Interviewer: What surface does this minibinder cover on its target, a DOMON-like domain-containing protein from Sphingomonadales?

The target sequence: MHTLVLHPDGKPGPITAVSASVEPTADGGTAEFRLHGEIGKIKVPEHAASMREDFLWKTTCFEIFWQPDGGDWYREFNLSPSSKWACYDFDDFRLNSRDGPVRAIEVACTHSANELVLRANISSELHDPAQVALNAIVEDLDGNIQFWALAFPDGKPEFHSVVCRKLRVERGA

The starting binder: MNAYELAEFMEENNLTMREAVEELLERYKEEHPDATFYDEYLFEKYYYKLISDNKELFEGFKF

Co-folded model of the target and the binder:
């Protein structure tokens, strides 16, 4: 598990700590995200059927950015507590976005008064070694947004920045 | 703008959803030079939520 940092320019919210991990598998990868804090004070999308849906980031959502070594292209996953998901491929920084290939994504999300845990099993071709970013977007009940990542570039919280991709993932490493 | 105006704007300018929201965001930034990245994020969220809530109007447009 890796500790995510809160972007300093936003209003602080009810979540006090965020951690995440990702592990490659033969079929793709597995991920876990944990929020610690007052879960009753954030918006948690209601459980729904697993399906691809755009714009999940408009409320509480988790993200994985996966950039295989040797190129500029990268894959973005959006994972919702509702079990909805999205996957996009980019040729370079925000360039030529398109739906990414996914055979399946299964999301399990549970929460208590002080912790939310999201686990995902991703069946998508993910090449390692890779540089990976792990992000959380948290919307509170007042509509304020808090951004969490492994790291942020200076200035605005640009999740597509390579600065955020602090995790090296390599099968067998 | 409302959902009908957005759909008309996209059709008249042959824009994808992303291109339309990007153009509207740039206009917003020009009109509000003091806007923070939070204001920009909420601006984008508003329009994407507007599209998501009115899917029938946006059938046939690309993301």
């Amino acid at each position: 598990m890796h500790t995510l940092v809160l972007h300093p320019d936003g209003k602080p919210g009810p979540i006090t700590a965020v951690s995440a991990s990702v592990e490659p598998t033969a079929d793709g990868g597995t991920a876990e995200f944990r929020l610690h804090g007052e879960i009753g004070k954030i918006k948690v999308p209601e459980h729904a059927a697993s399906m691809r849906e755009d714009f999940l980031w408009k409320t509480t959502c988790f993200e994985i950015f996966w950039q295989p070594d040797g190129g500029d292209w990268y894959r973005e996953f959006n994972l919702s507590p509702s079990s909805k998901w999205a996957c996009y491929d980019f040729d370079d920084f925000r360039l030529n976005s398109r739906d990414g290939p996914v055979r399946a994504i299964e999301v399990a999300c549970t929460h208590s008064a002080n912790e939310l845990v999201l686990r995902a099993n991703i069946s998508s071709e993910l090449h390692d070694p890779a540089q990976v970013a792990l992000n959380a977007i948290v919307e509170d009940l007042d509509g304020n947004i808090q951004f969490w990542a492994l790291a942020f570039p200076d200035g605005k919280p640009e999740f597509h920045s390579v600065v955020c991709r602090k995790l090296r993932v390599e099968r067998g490493a | 703008m409302n959902a009908y105006e957005l759909a008309e704007f996209m059709e008249e300018n042959n824009l994808t959803m992303r291109e339309a929201v990007e153009e509207l965001l740039e206009r917003y930034k020009e009109e509000h030079p003091d806007a923070t990245f939070y204001d920009e994020y909420l601006f984008e969220k508003y329009y994407y939520k507007l599209i998501s809530d009115n899917k029938e109007l946006f059938e046939g447009f690309k993301f």

Designer: A patch of loops, strands and a short helical stretch, mixing aromatic, aliphatic and charged side chains. Every structure and binding outcome here is computed, not measured.

Interviewer: What does L42V do in the binder's third helix?

Designer: The starting binder has no reliable pose, so its contacts are unknown. The substitution is predicted to be neutral and settles no pose. The start remains the incumbent, our best so far.

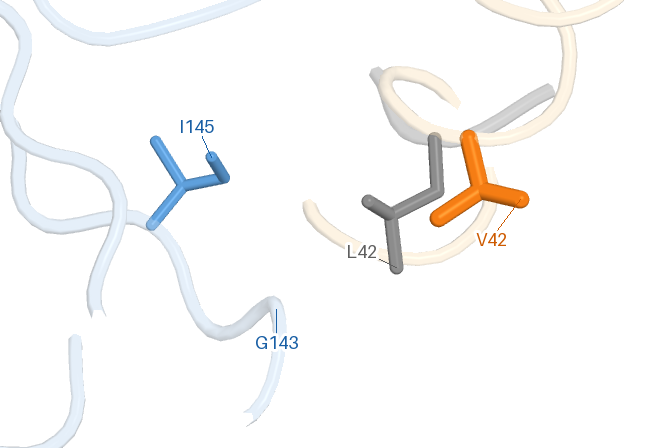
L42V beside target Gly143 and Ile145, with the old side chain gray, the new orange and target residues blue. Here and below, any dashes link polar atoms that lie close in one sampled model; the description keeps to bonds found in a majority of the models.

Interviewer: And Y38A+E44Q, in the same helix?

Designer: Neither original residue has known partners. The mutant is inferior by the score, with no dependable pose to explain why.

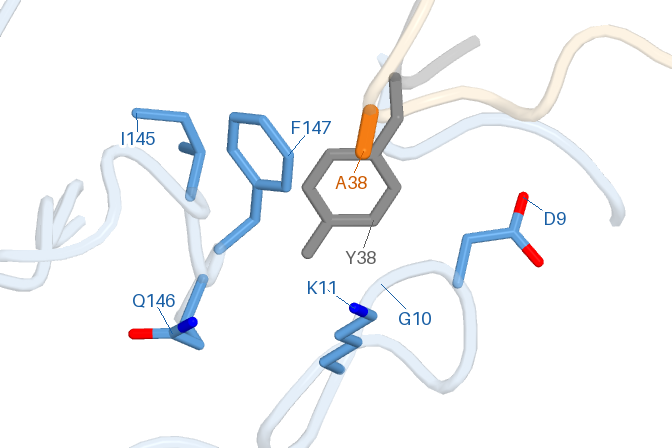
Y38A near target Asp9, Gly10 and Phe147.

Interviewer: What about F63L, in the terminal loop?

Designer: Binder Phe63 cannot be placed either. Leucine is predicted to be neutral, leaves the docking uncertain and is dropped.

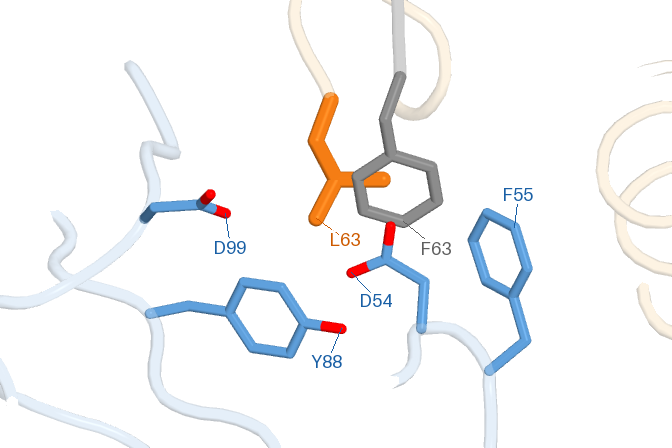
F63L near target Asp54, Phe55 and Asp99.

Interviewer: How does Y38E+I51V fare?

Designer: Both sit in helix three, their partners unknown. The pair is predicted to be deleterious, again without a trustworthy pose to interpret.

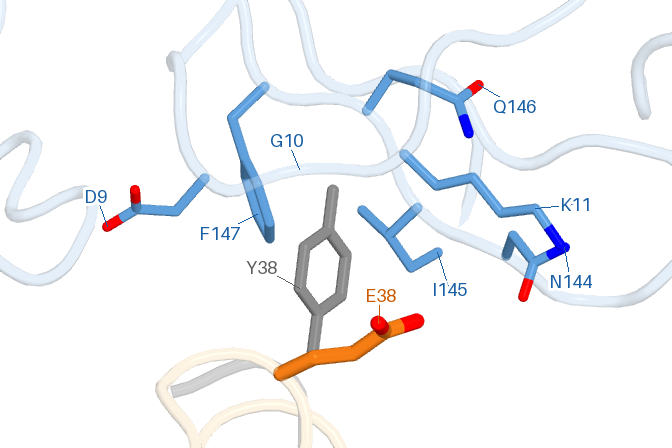
Y38E near target Asp9, Lys11 and Phe147.

Interviewer: And K45A?

Designer: Binder Lys45, also in helix three, has no assignable contacts. This mutant is far superior by the score and becomes the incumbent. A defined pose emerges, with Ala45 against target Lys58. Removing a long, positive side chain probably relieves crowding or repulsion there.

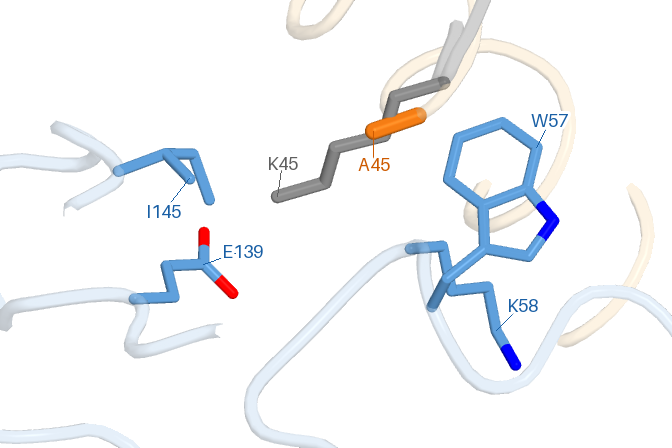
K45A among target Trp57, Lys58, Glu139 and Ile145.

Interviewer: What follows from Y41L+K49W, on either side of that alanine?

Designer: Binder Tyr41 hydrogen-bonds to target Trp57's backbone and lies against Trp57, Ile145 and Phe147. Binder Lys49 forms a salt bridge with target Glu139, touches Lys58 and sits near the like-charged Lys43. The pair is predicted to be strongly deleterious. The pose shifts: Leu41 meets target Phe147 and Lys156 through Glu158, while Trp49 finds no lasting partner. Either substitution could be responsible.

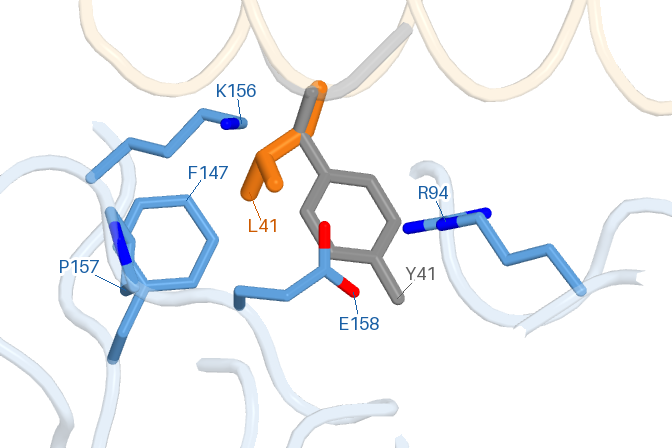
Y41L, with the old binder overlaid on the new pose, near target Phe147, Lys156 and Pro157.

Interviewer: And Y41T alone?

Designer: It replaces that same hydrogen-bonding ring. The mutant is far inferior by the score and cannot be reliably docked. Threonine keeps a hydroxyl but probably lacks the reach.

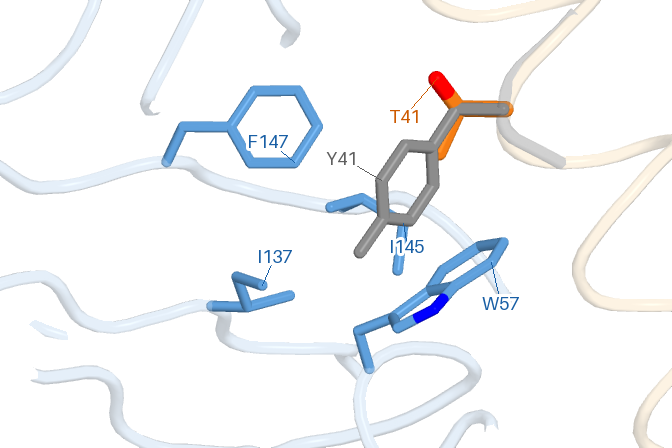
Y41T, overlaid on the earlier pose, near target Trp57, Ile145 and Phe147.

Interviewer: What about reversing a charge with E44R?

Designer: Binder Glu44 rests against target Trp57. The reversal is predicted to be deleterious. Arginine keeps that contact, and binder Arg18 gains target Phe55, but binder Tyr38 abandons target His7, Asp9 and Gly10 for a hydrogen bond to Ile145's backbone. That rearrangement may be the cost.

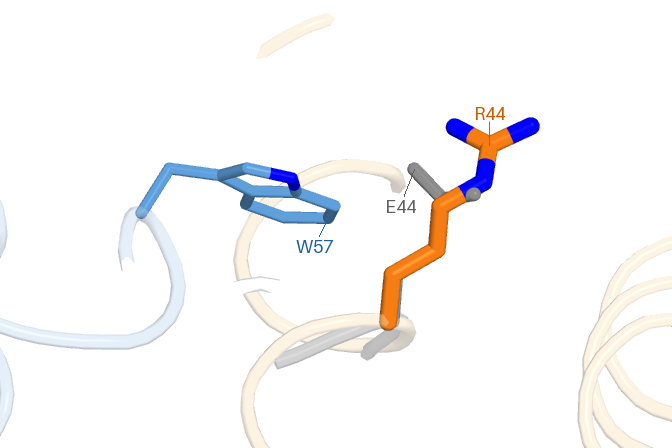
E44R beside target Trp57.

Interviewer: And A7L+A20G, in helices one and two?

Designer: Neither alanine consistently touches the target. The mutant is predicted to be neutral and is not kept. The replacements also stay off the interface, which likely explains it.

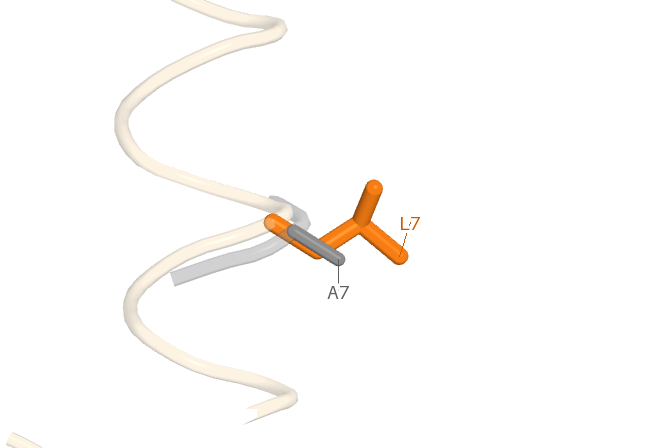
A7L, with no target residue close enough to draw.

Interviewer: How about Y41E?

Designer: This puts a charge where the ring meets target Trp57, Ile145 and Phe147. By the score, it is inferior. In an altered pose, Glu41 touches target Trp57 and pairs with Arg94, but approaches the negative Glu158. The salt bridge apparently cannot replace the ring's contacts.

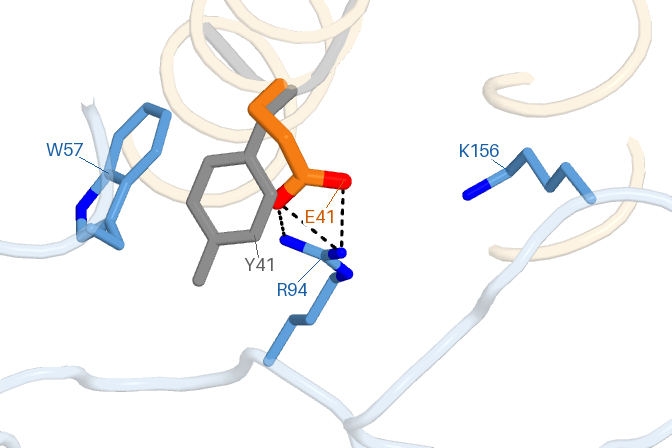
Y41E, with the old binder overlaid on the new pose, near target Trp57, Arg94 and Lys156.

Interviewer: What does F63W do?

Designer: In the incumbent, Phe63 leans on target Asp54 and Phe55. Tryptophan is predicted to be strongly deleterious, and the pose becomes uncertain. The larger ring may not fit.

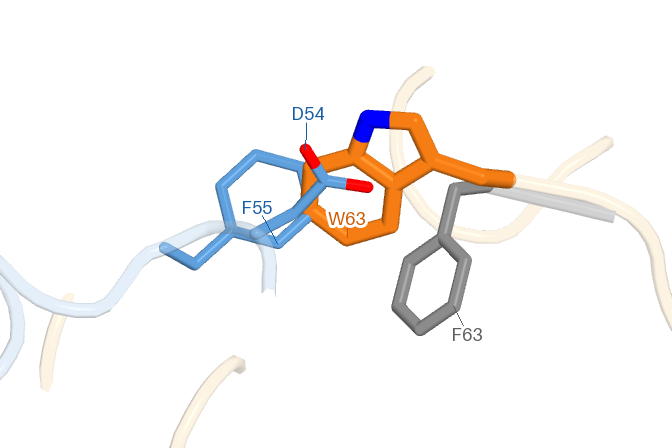
F63W, overlaid on the earlier pose, near target Asp54 and Phe55.

Interviewer: And L42M?

Designer: Binder Leu42 contacts target Ile145. Methionine is far inferior by the score, leaving no credible pose. A branched side chain may pack better here, though valine's neutrality in an undocked design says little.

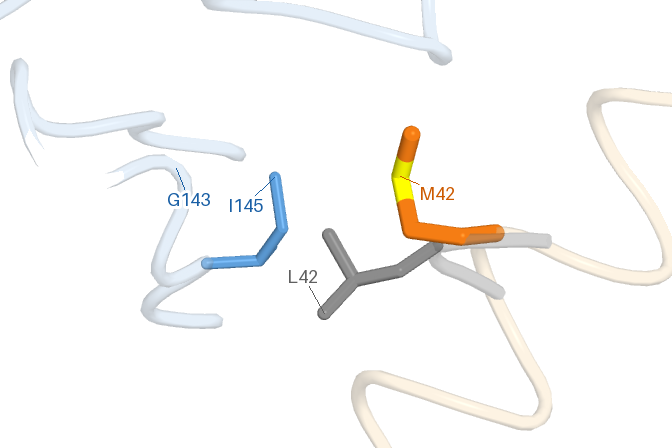
L42M near target Gly143 and Ile145.

Interviewer: What about K49R?

Designer: Binder Lys49 pairs with target Glu139 and touches Lys58. The substitution is predicted to be deleterious. Arginine keeps the salt bridge and hydrogen-bonds to target Lys58's backbone, but binder Tyr48 loses its contact with that lysine, perhaps outweighing the gain.

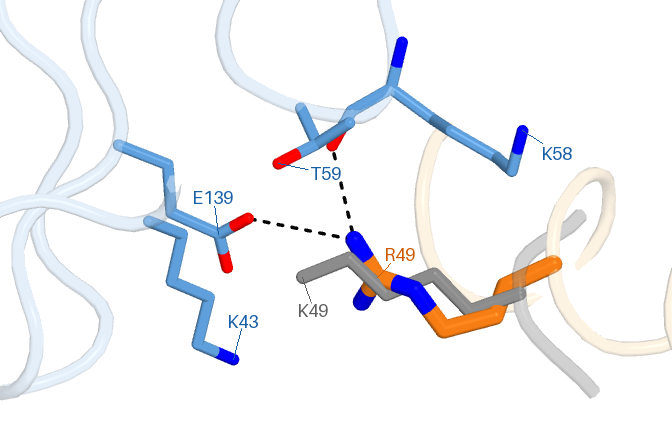
K49R among target Lys43, Lys58, Thr59 and Glu139.

Interviewer: And Y48L+F63R?

Designer: Binder Tyr48, in helix three, covers target Phe55, Trp57 and Lys58, while binder Phe63 meets target Asp54 and Phe55. The pair is predicted to be strongly beneficial and joins K45A in the incumbent. Leu48 keeps the same partners, Arg63 forms salt bridges with target Asp54 and Asp99, and binder Arg18 gains target Phe55. Charge complementarity plausibly helps, but neither substitution appears alone, so the credit cannot be divided.

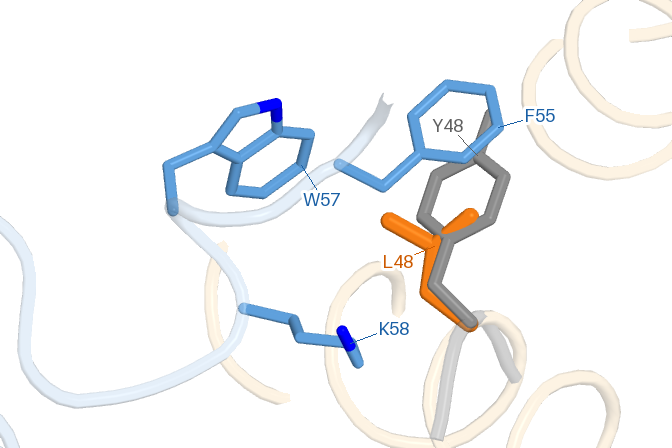
Y48L beside target Phe55, Trp57 and Lys58.

Interviewer: How does Y41L+K49E fare on that background?

Designer: Binder Tyr41 now also touches target Ile137, and binder Lys49 still pairs with target Glu139. The mutant is far inferior by the score. The binder repositions, with Leu41 on target Trp57, and Glu49 touching target Phe55 and bridging to Lys58. Losing the ring and confronting Glu139 with a negative charge could both contribute.

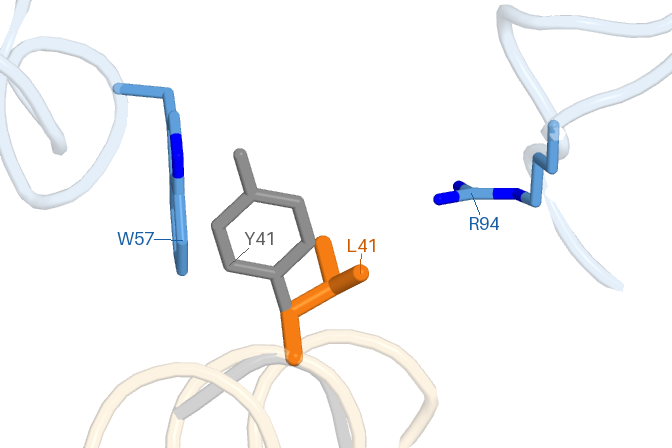
Y41L, with the old binder overlaid on the new pose, near target Trp57 and Arg94.

Interviewer: What about Y38N?

Designer: Binder Tyr38 hydrogen-bonds to target His7 and Gly10's backbone, resting against Asp9, Gly10 and Phe147. Asparagine is predicted to be strongly deleterious. It only grazes this region, probably being too short to span it.

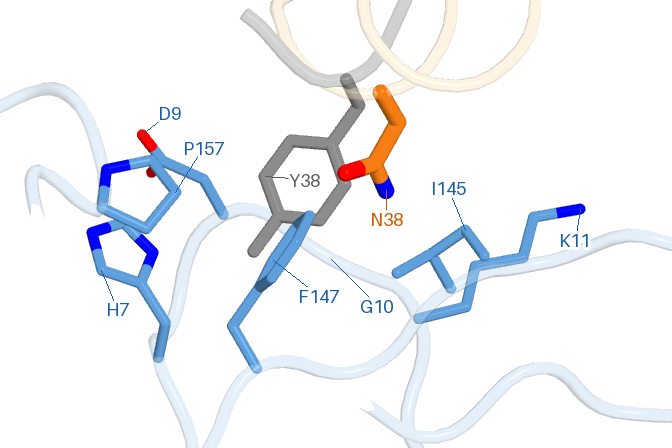
Y38N near target His7, Asp9, Gly10 and Phe147.

Interviewer: And Y41I?

Designer: Binder Tyr41 bonds to target Trp57's backbone amid hydrophobic side chains. Isoleucine is far inferior by the score, and the docking becomes unreliable. Hydrophobicity alone seems insufficient.

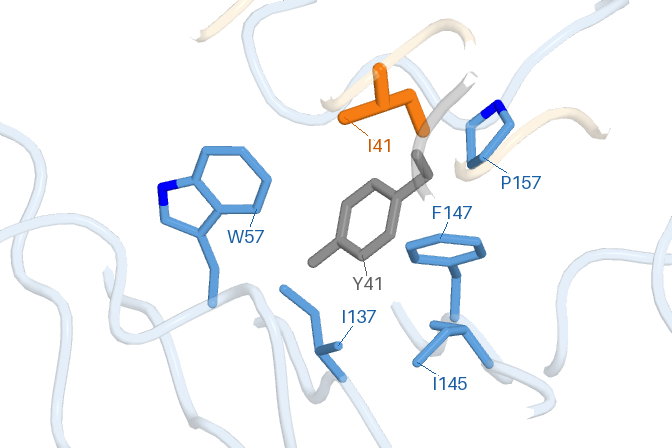
Y41I, overlaid on the earlier pose, near target Trp57, Ile137, Ile145 and Phe147.

Interviewer: Which design is best overall?

Designer: K45A+Y48L+F63R, which is far superior to the start by the score and has a confidently predicted interface.

Its sequence: MNAYELAEFMEENNLTMREAVEELLERYKEEHPDATFYDEYLFEAYYLKLISDNKELFEGFKR

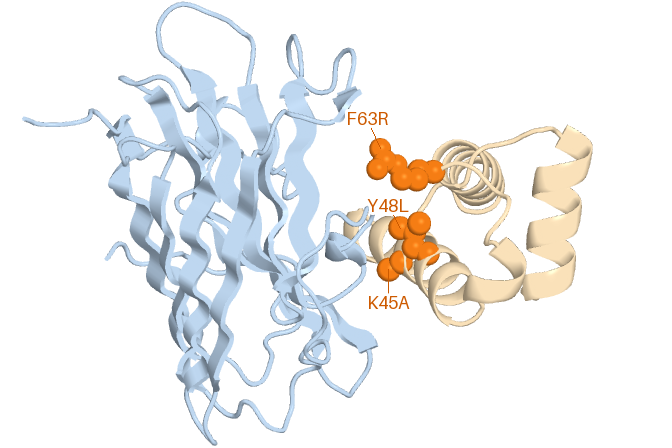
The final complex, target pale blue and binder pale orange, with side chains changed from the start as orange spheres.

Interviewer: So what does this target want from a binder?

Designer: The predictions favor an interface carried by helix three. They favor tyrosine at binder position 38, reaching target His7 and Gly10, and at 41, combining hydrophobic packing with a bond to target Trp57's backbone. They also favor leucine at 42 against target Ile145, glutamate over arginine at 44, a small alanine at 45 beside target Lys58, and lysine at 49 opposite target Glu139. Leucine at 48 over the target's aromatics and arginine at 63 by its aspartates are supported as a pair.

They disfavor replacing either of those tyrosines, lysine at 45 and tryptophan at 63. Even conservative substitutions, methionine at 42 or arginine at 49, are predicted to be deleterious.